# Editing a minibinder against a bacterial VOC domain-containing protein

The target is a VOC domain-containing protein from bacteria.

Target sequence: MEASLSFVHHLGVFASDFEASERFYTAALEPLGISAGYRADGVAEYWHPKRDTPSLSLERAEKVTAATRGMHIAFTAGSRDAVDAFHVAAVAAGGTSRHAPRSWSEYRAYCSFVSDPDGNNIEAVHKEIP

Starting minibinder sequence: GKEEDYVVLEEIDSGYDLDDEDELDEAKRDKYKKLAEKAAKELGLEDDESISKVSVLDTNDRYWFIYRDKDDDYIKAIIVSKKDGSPTKYIRN

All structures and binding outcomes here are computed predictions, and none has been measured in an experiment.

## 1. Leu57Tyr + Ile66Val

Leu57Tyr + Ile66Val ranks far worse than the starting design, which serves as the reference. The binder's Leu57 and Ile66, on its first and second strands, both rest against target Asp81, and Leu57 also meets Ala82. The candidate has no reliable placement on the target. Tyrosine may crowd this patch or valine may underfill it, but the two effects cannot be separated.

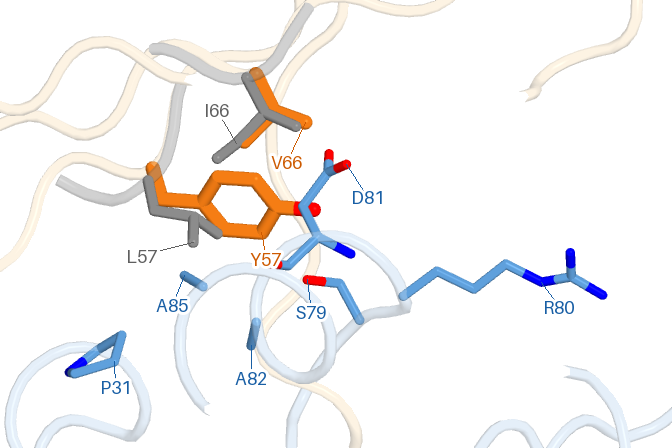
Leu57Tyr + Ile66Val overlaid on the reference pose near target Asp81 and Ala82, with old side chains gray, new ones orange and target residues blue. Only one of the repeated predictions is pictured each time, with dashes for its possible hydrogen bonds; the description keeps to bonds found in a majority of the models.

## 2. Pro87Ala

The predicted effect of Pro87Ala is negative, and the edit is dropped. This binder loop proline has no persistent target contact, yet without it the docking becomes uncertain. Proline restricts backbone motion, so its role may be to hold the binder in shape.

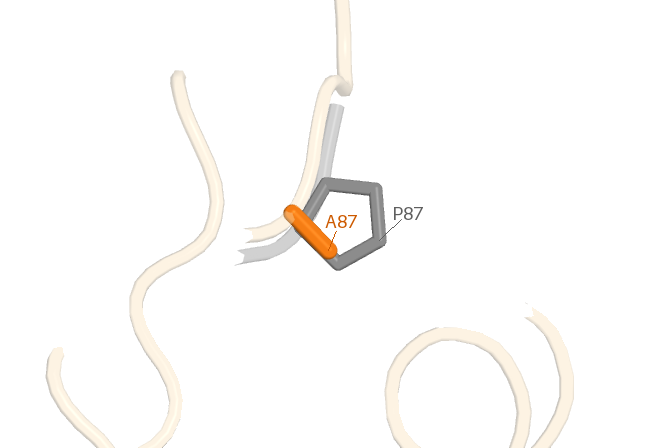
Pro87Ala, with no target residue near enough to show.

## 3. Thr59Asn

Thr59Asn is predicted to weaken binding greatly and is not kept. On the binder's first strand, Thr59 hydrogen-bonds to target Glu30 and lies against Glu30 and Pro31. With asparagine, no dependable complex emerges. Although still polar, it lacks threonine's methyl group and the branching that suits a strand.

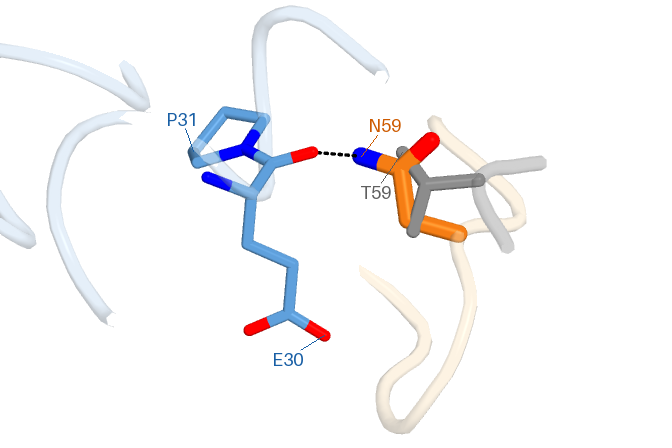
Thr59Asn beside target Glu30 and Pro31.

## 4. Ala77Val

Ala77Val ranks better and becomes the reference. On the binder's third strand, alanine has no lasting target contact, while valine just grazes target Val88.

The pose also shifts. Binder Asn60 gains a backbone hydrogen bond to target Glu30, and binder Arg92 bonds to the backbone of target Pro101. Binder Tyr6 loses its packing against target Ser79 and Asp81, and binder Trp64 loses its hydrogen bond to Glu30. The benefit may come from this reseating, or from valine's preference for strands, more than from the faint new contact.

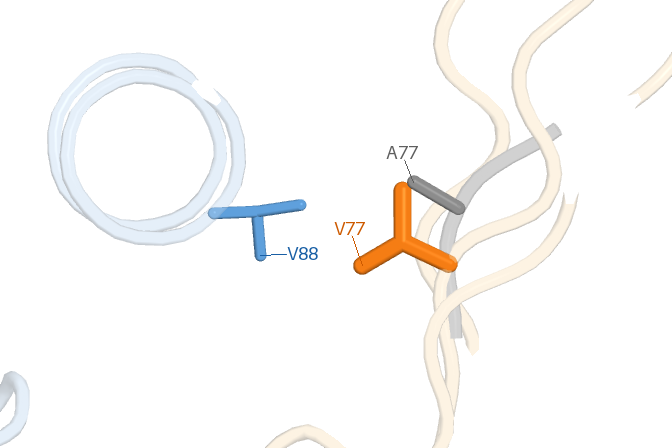
Ala77Val near target Val88.

## 5. Ser14Phe + Arg68Trp

With Ser14Phe + Arg68Trp, the candidate is a much poorer predicted binder, so the reference stands. The binder's loop residue Ser14 only brushes target Gly78 and Ser79, whereas Arg68, on its second strand, forms salt bridges with target Asp81 and Asp84. The candidate cannot be placed with confidence. Losing the positive charge beside two carboxylates is a plausible cause, though the bulky phenylalanine may contribute.

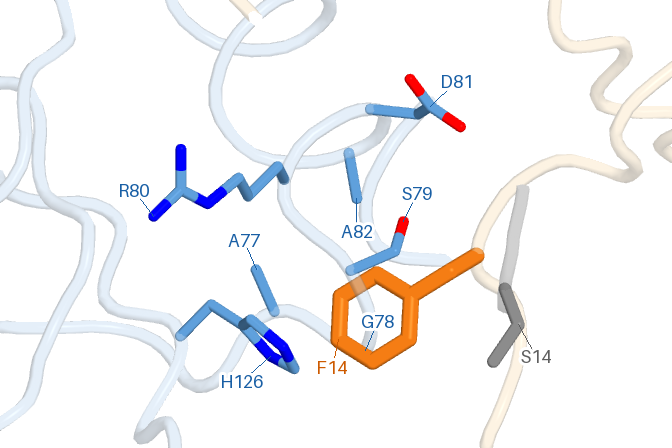
Ser14Phe overlaid on the reference pose near target Gly78, Ser79 and Asp81.

## 6. Ser14Pro

Ser14Pro leaves the ranking essentially unchanged and is not adopted. Proline keeps a light touch on target Ser79 and gives up the one on Gly78. The serine hydroxyl appears dispensable at this edge of the interface.

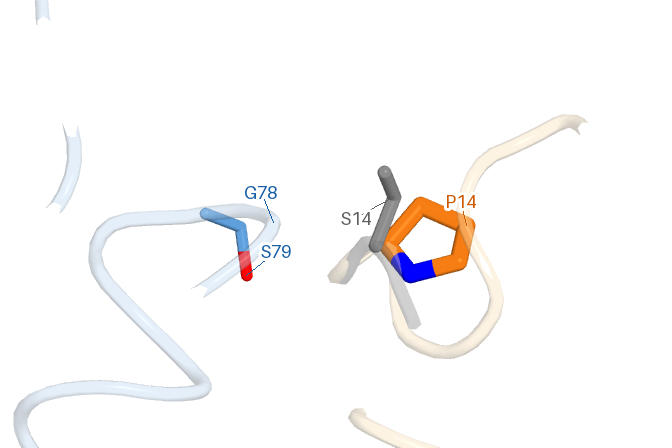
Ser14Pro beside target Gly78 and Ser79.

## 7. Thr59Arg

Thr59Arg ranks far below the reference and is discarded. Arginine lies against target Glu30 and Pro31 and hydrogen-bonds to the Pro31 backbone, but threonine's bond to Glu30 is gone. Elsewhere, binder Tyr6 picks up target Ala3, and binder Arg92 loses its bond to target Pro101. A positive charge near Glu30 looks attractive, yet no salt bridge forms, suggesting that a short, well-placed hydroxyl matters more.

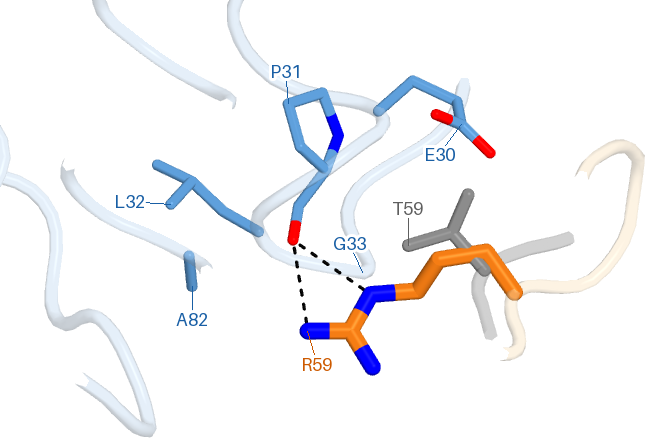
Thr59Arg near target Glu30, Pro31 and Gly33.

## 8. Ser55Gln

Predicted binding weakens sharply with Ser55Gln, and serine is retained. From the binder's first strand, Ser55 hydrogen-bonds to target Asp81. Glutamine can also donate a hydrogen bond, but the candidate finds no convincing pose. Its longer side chain probably overshoots a partner that serine already reaches.

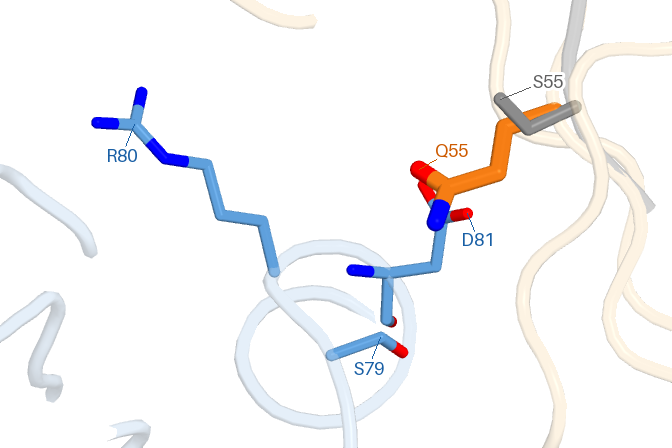
Ser55Gln overlaid on the reference pose near target Ser79, Arg80 and Asp81.

## 9. Ile66Phe

Ile66Phe is predicted to strengthen binding and is carried forward. Isoleucine on the binder's second strand touches only target Asp81, while phenylalanine spans Asp81, Asp84 and Ala85. The broad ring likely covers more of this helix face, showing that a patch with acidic residues can still offer useful packing surface.

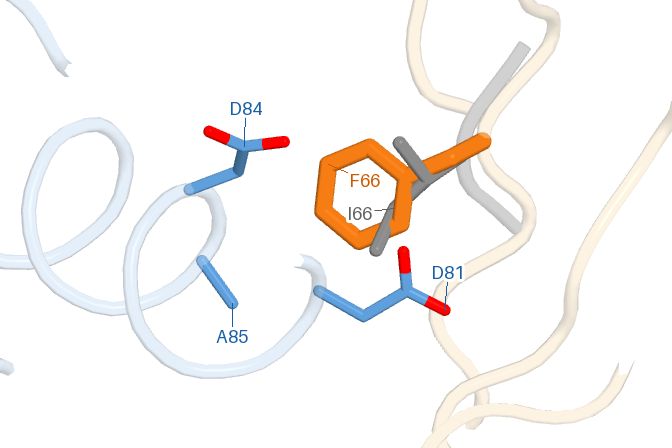
Ile66Phe against target Asp81, Asp84 and Ala85.

## 10. Ile91Ala

Ile91Ala gives a poorer predicted binder, so isoleucine stays. Neither residue holds a consistent target contact from this position on the binder's fourth strand, and the contacts do not explain the result. Alanine may weaken the strand or the packing around it.

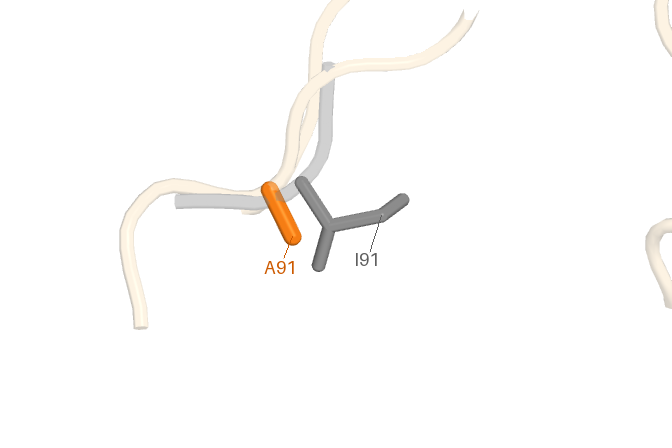
Ile91Ala, with no target residue within drawing distance.

## 11. Glu21Asp + Lys76Val

Glu21Asp + Lys76Val ranks better, and both edits enter the reference. Binder position 21 lies in a loop and position 76 on the third strand, and neither is in sustained contact with the target before or after.

The pose nevertheless moves. Binder Val7 now meets target Val91 and Ala92, and binder Leu9 also meets Ala92. Meanwhile, binder Trp64 leaves target Ala89, and binder Tyr90 leaves target Val88. The new hydrophobic contacts may account for the gain, but neither edit can be credited alone.

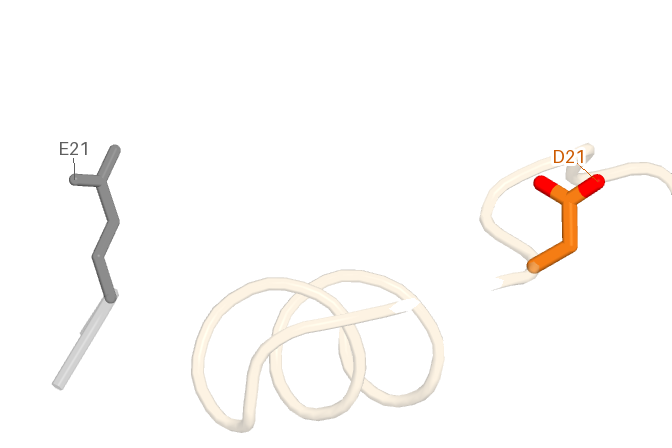
Glu21Asp with the old binder overlaid on the new pose and no target residue near enough to show.

## 12. Asn60Tyr

Asn60Tyr has a negative predicted effect and is set aside. In the binder loop between the first two strands, Asn60 makes a backbone hydrogen bond to target Glu30. Tyrosine lies against target Gly33 and Ser35 instead, and binder Val7 loses touch with target Ala92. The added packing apparently does not repay these losses.

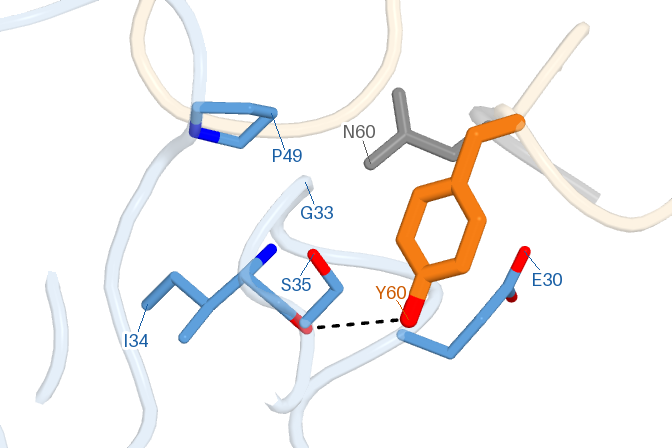
Asn60Tyr near target Glu30, Gly33 and Ser35.

## 13. Thr59Met + Arg62Tyr

Thr59Met + Arg62Tyr ranks much worse, leaving the reference in place. Both binder residues engage target Glu30: Thr59 by a hydrogen bond and Arg62, on the second strand, by a salt bridge. Methionine has no hydroxyl and tyrosine no charge, and the candidate lacks a trustworthy binding mode. Removing two partners of one carboxylate is the likely cost, though each edit's share is unknown.

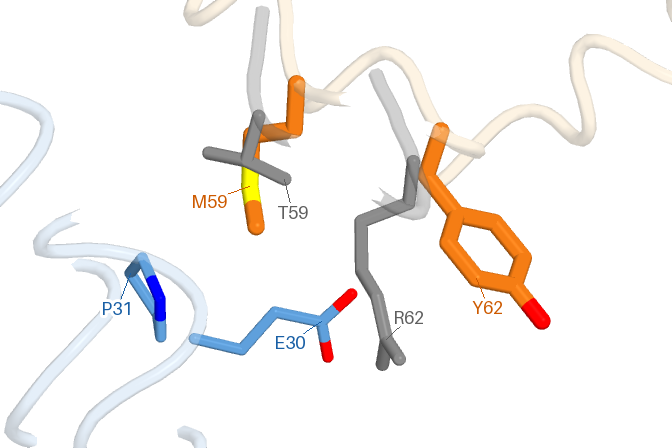
Thr59Met + Arg62Tyr beside target Glu30 and Pro31.

## 14. Trp64Tyr + Phe66Val

The pair Trp64Tyr + Phe66Val is predicted to weaken binding and is not retained. Both sit on the binder's second strand. Trp64 covers target Pro31, Ala85 and Val88, while tyrosine keeps the first two and adds a hydrogen bond to Glu30. Valine at binder position 66 reaches only target Asp81, giving up Asp84 and Ala85.

As the pose shifts, binder Ile12, Leu57 and Tyr74 gain contacts with target Gly33, Pro31 and Val88, respectively, but binder Val7 and Leu9 come away from the target. Together, the smaller side chains seem to lose more packing than the new contacts replace.

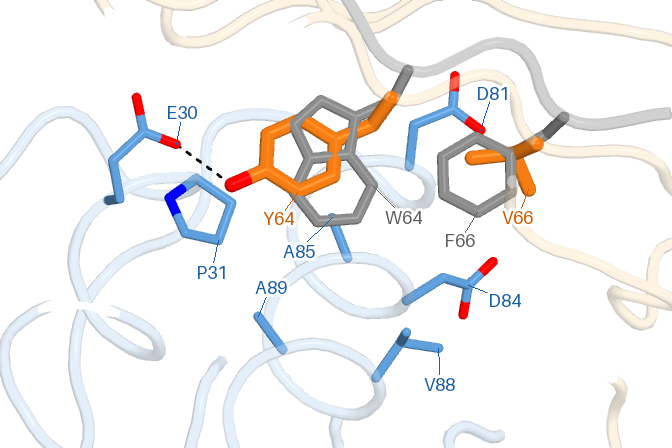
Trp64Tyr + Phe66Val near target Glu30, Pro31, Asp81 and Ala85.

## 15. Glu4Asp

Glu4Asp makes no appreciable difference to the ranking, and the reference is kept. In the binder's N-terminal loop, glutamate skims target Val91, while the shorter aspartate makes no regular contact. Binder Val7 also loses target Ala92, so these peripheral contacts appear individually minor.

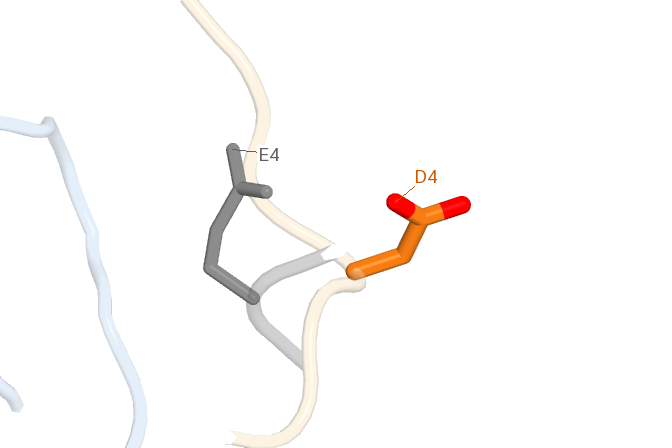
Glu4Asp with the old binder overlaid on the new pose and no target residue within drawing distance.

## 16. Thr59Asn

Applied to the current reference, Thr59Asn ranks far worse and is dropped. This time asparagine can be placed, but it bonds to the backbone of target Glu30 and loses threonine's packing against Pro31. Binder Asn60 loses its backbone bond to Glu30 and binder Val7 leaves target Ala92, although binder Trp64 regains target Ala89. Threonine's compact pairing of hydroxyl and methyl seems hard to replace.

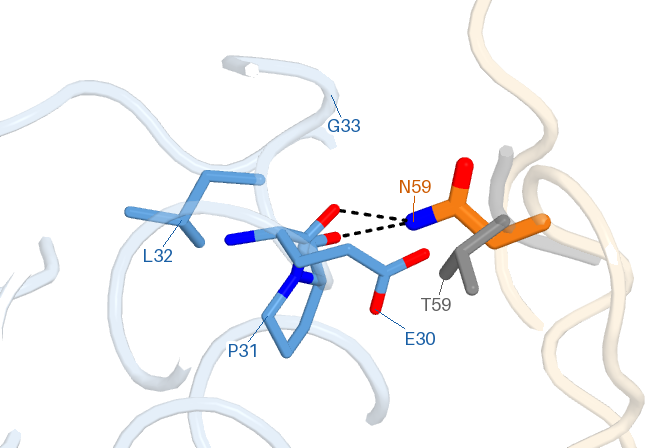
Thr59Asn near target Glu30, Pro31 and Gly33.

## What the target wants from a binder

The best design is candidate 11, which carries Glu21Asp + Ile66Phe + Lys76Val + Ala77Val. It ranks far better than the start and has a confidently predicted interface.

Final sequence: GKEEDYVVLEEIDSGYDLDDDDELDEAKRDKYKKLAEKAAKELGLEDDESISKVSVLDTNDRYWFFYRDKDDDYIVVIIVSKKDGSPTKYIRN

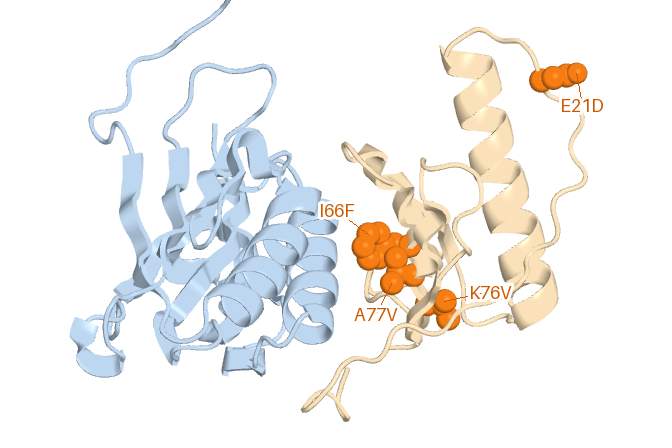
The final complex, with the target pale blue, the binder pale orange and side chains that differ from the start as orange spheres.

The predictions favor precise polar partners for two acidic sites. Target Glu30 takes hydrogen bonds from binder Thr59 and the backbone at positions 60 and 61, plus a salt bridge from Arg62. Target Asp81 takes a hydrogen bond from binder Ser55, while binder Arg68 pairs with both Asp81 and Asp84.

Across the target's helices, the predictions favor broad hydrophobic cover. Binder Trp64 lies over target Pro31, Ala85 and Val88, binder Phe66 over Asp81, Asp84 and Ala85, and binder Leu57 over Asp81 and Ala82. At the margins, binder Val7 and Leu9 meet target Ala92, and binder Ile91 meets Val88. Supporting positions matter too: the binder does better with Val77, Pro87 and Ile91 than with alanine at each.

The clearest things to avoid are longer side chains at binder positions 55 and 59 and tyrosine at 60. Replacing Arg62 or Arg68 with aromatics, or shrinking residues 64 and 66, also looks unfavorable, although that evidence comes only from paired edits.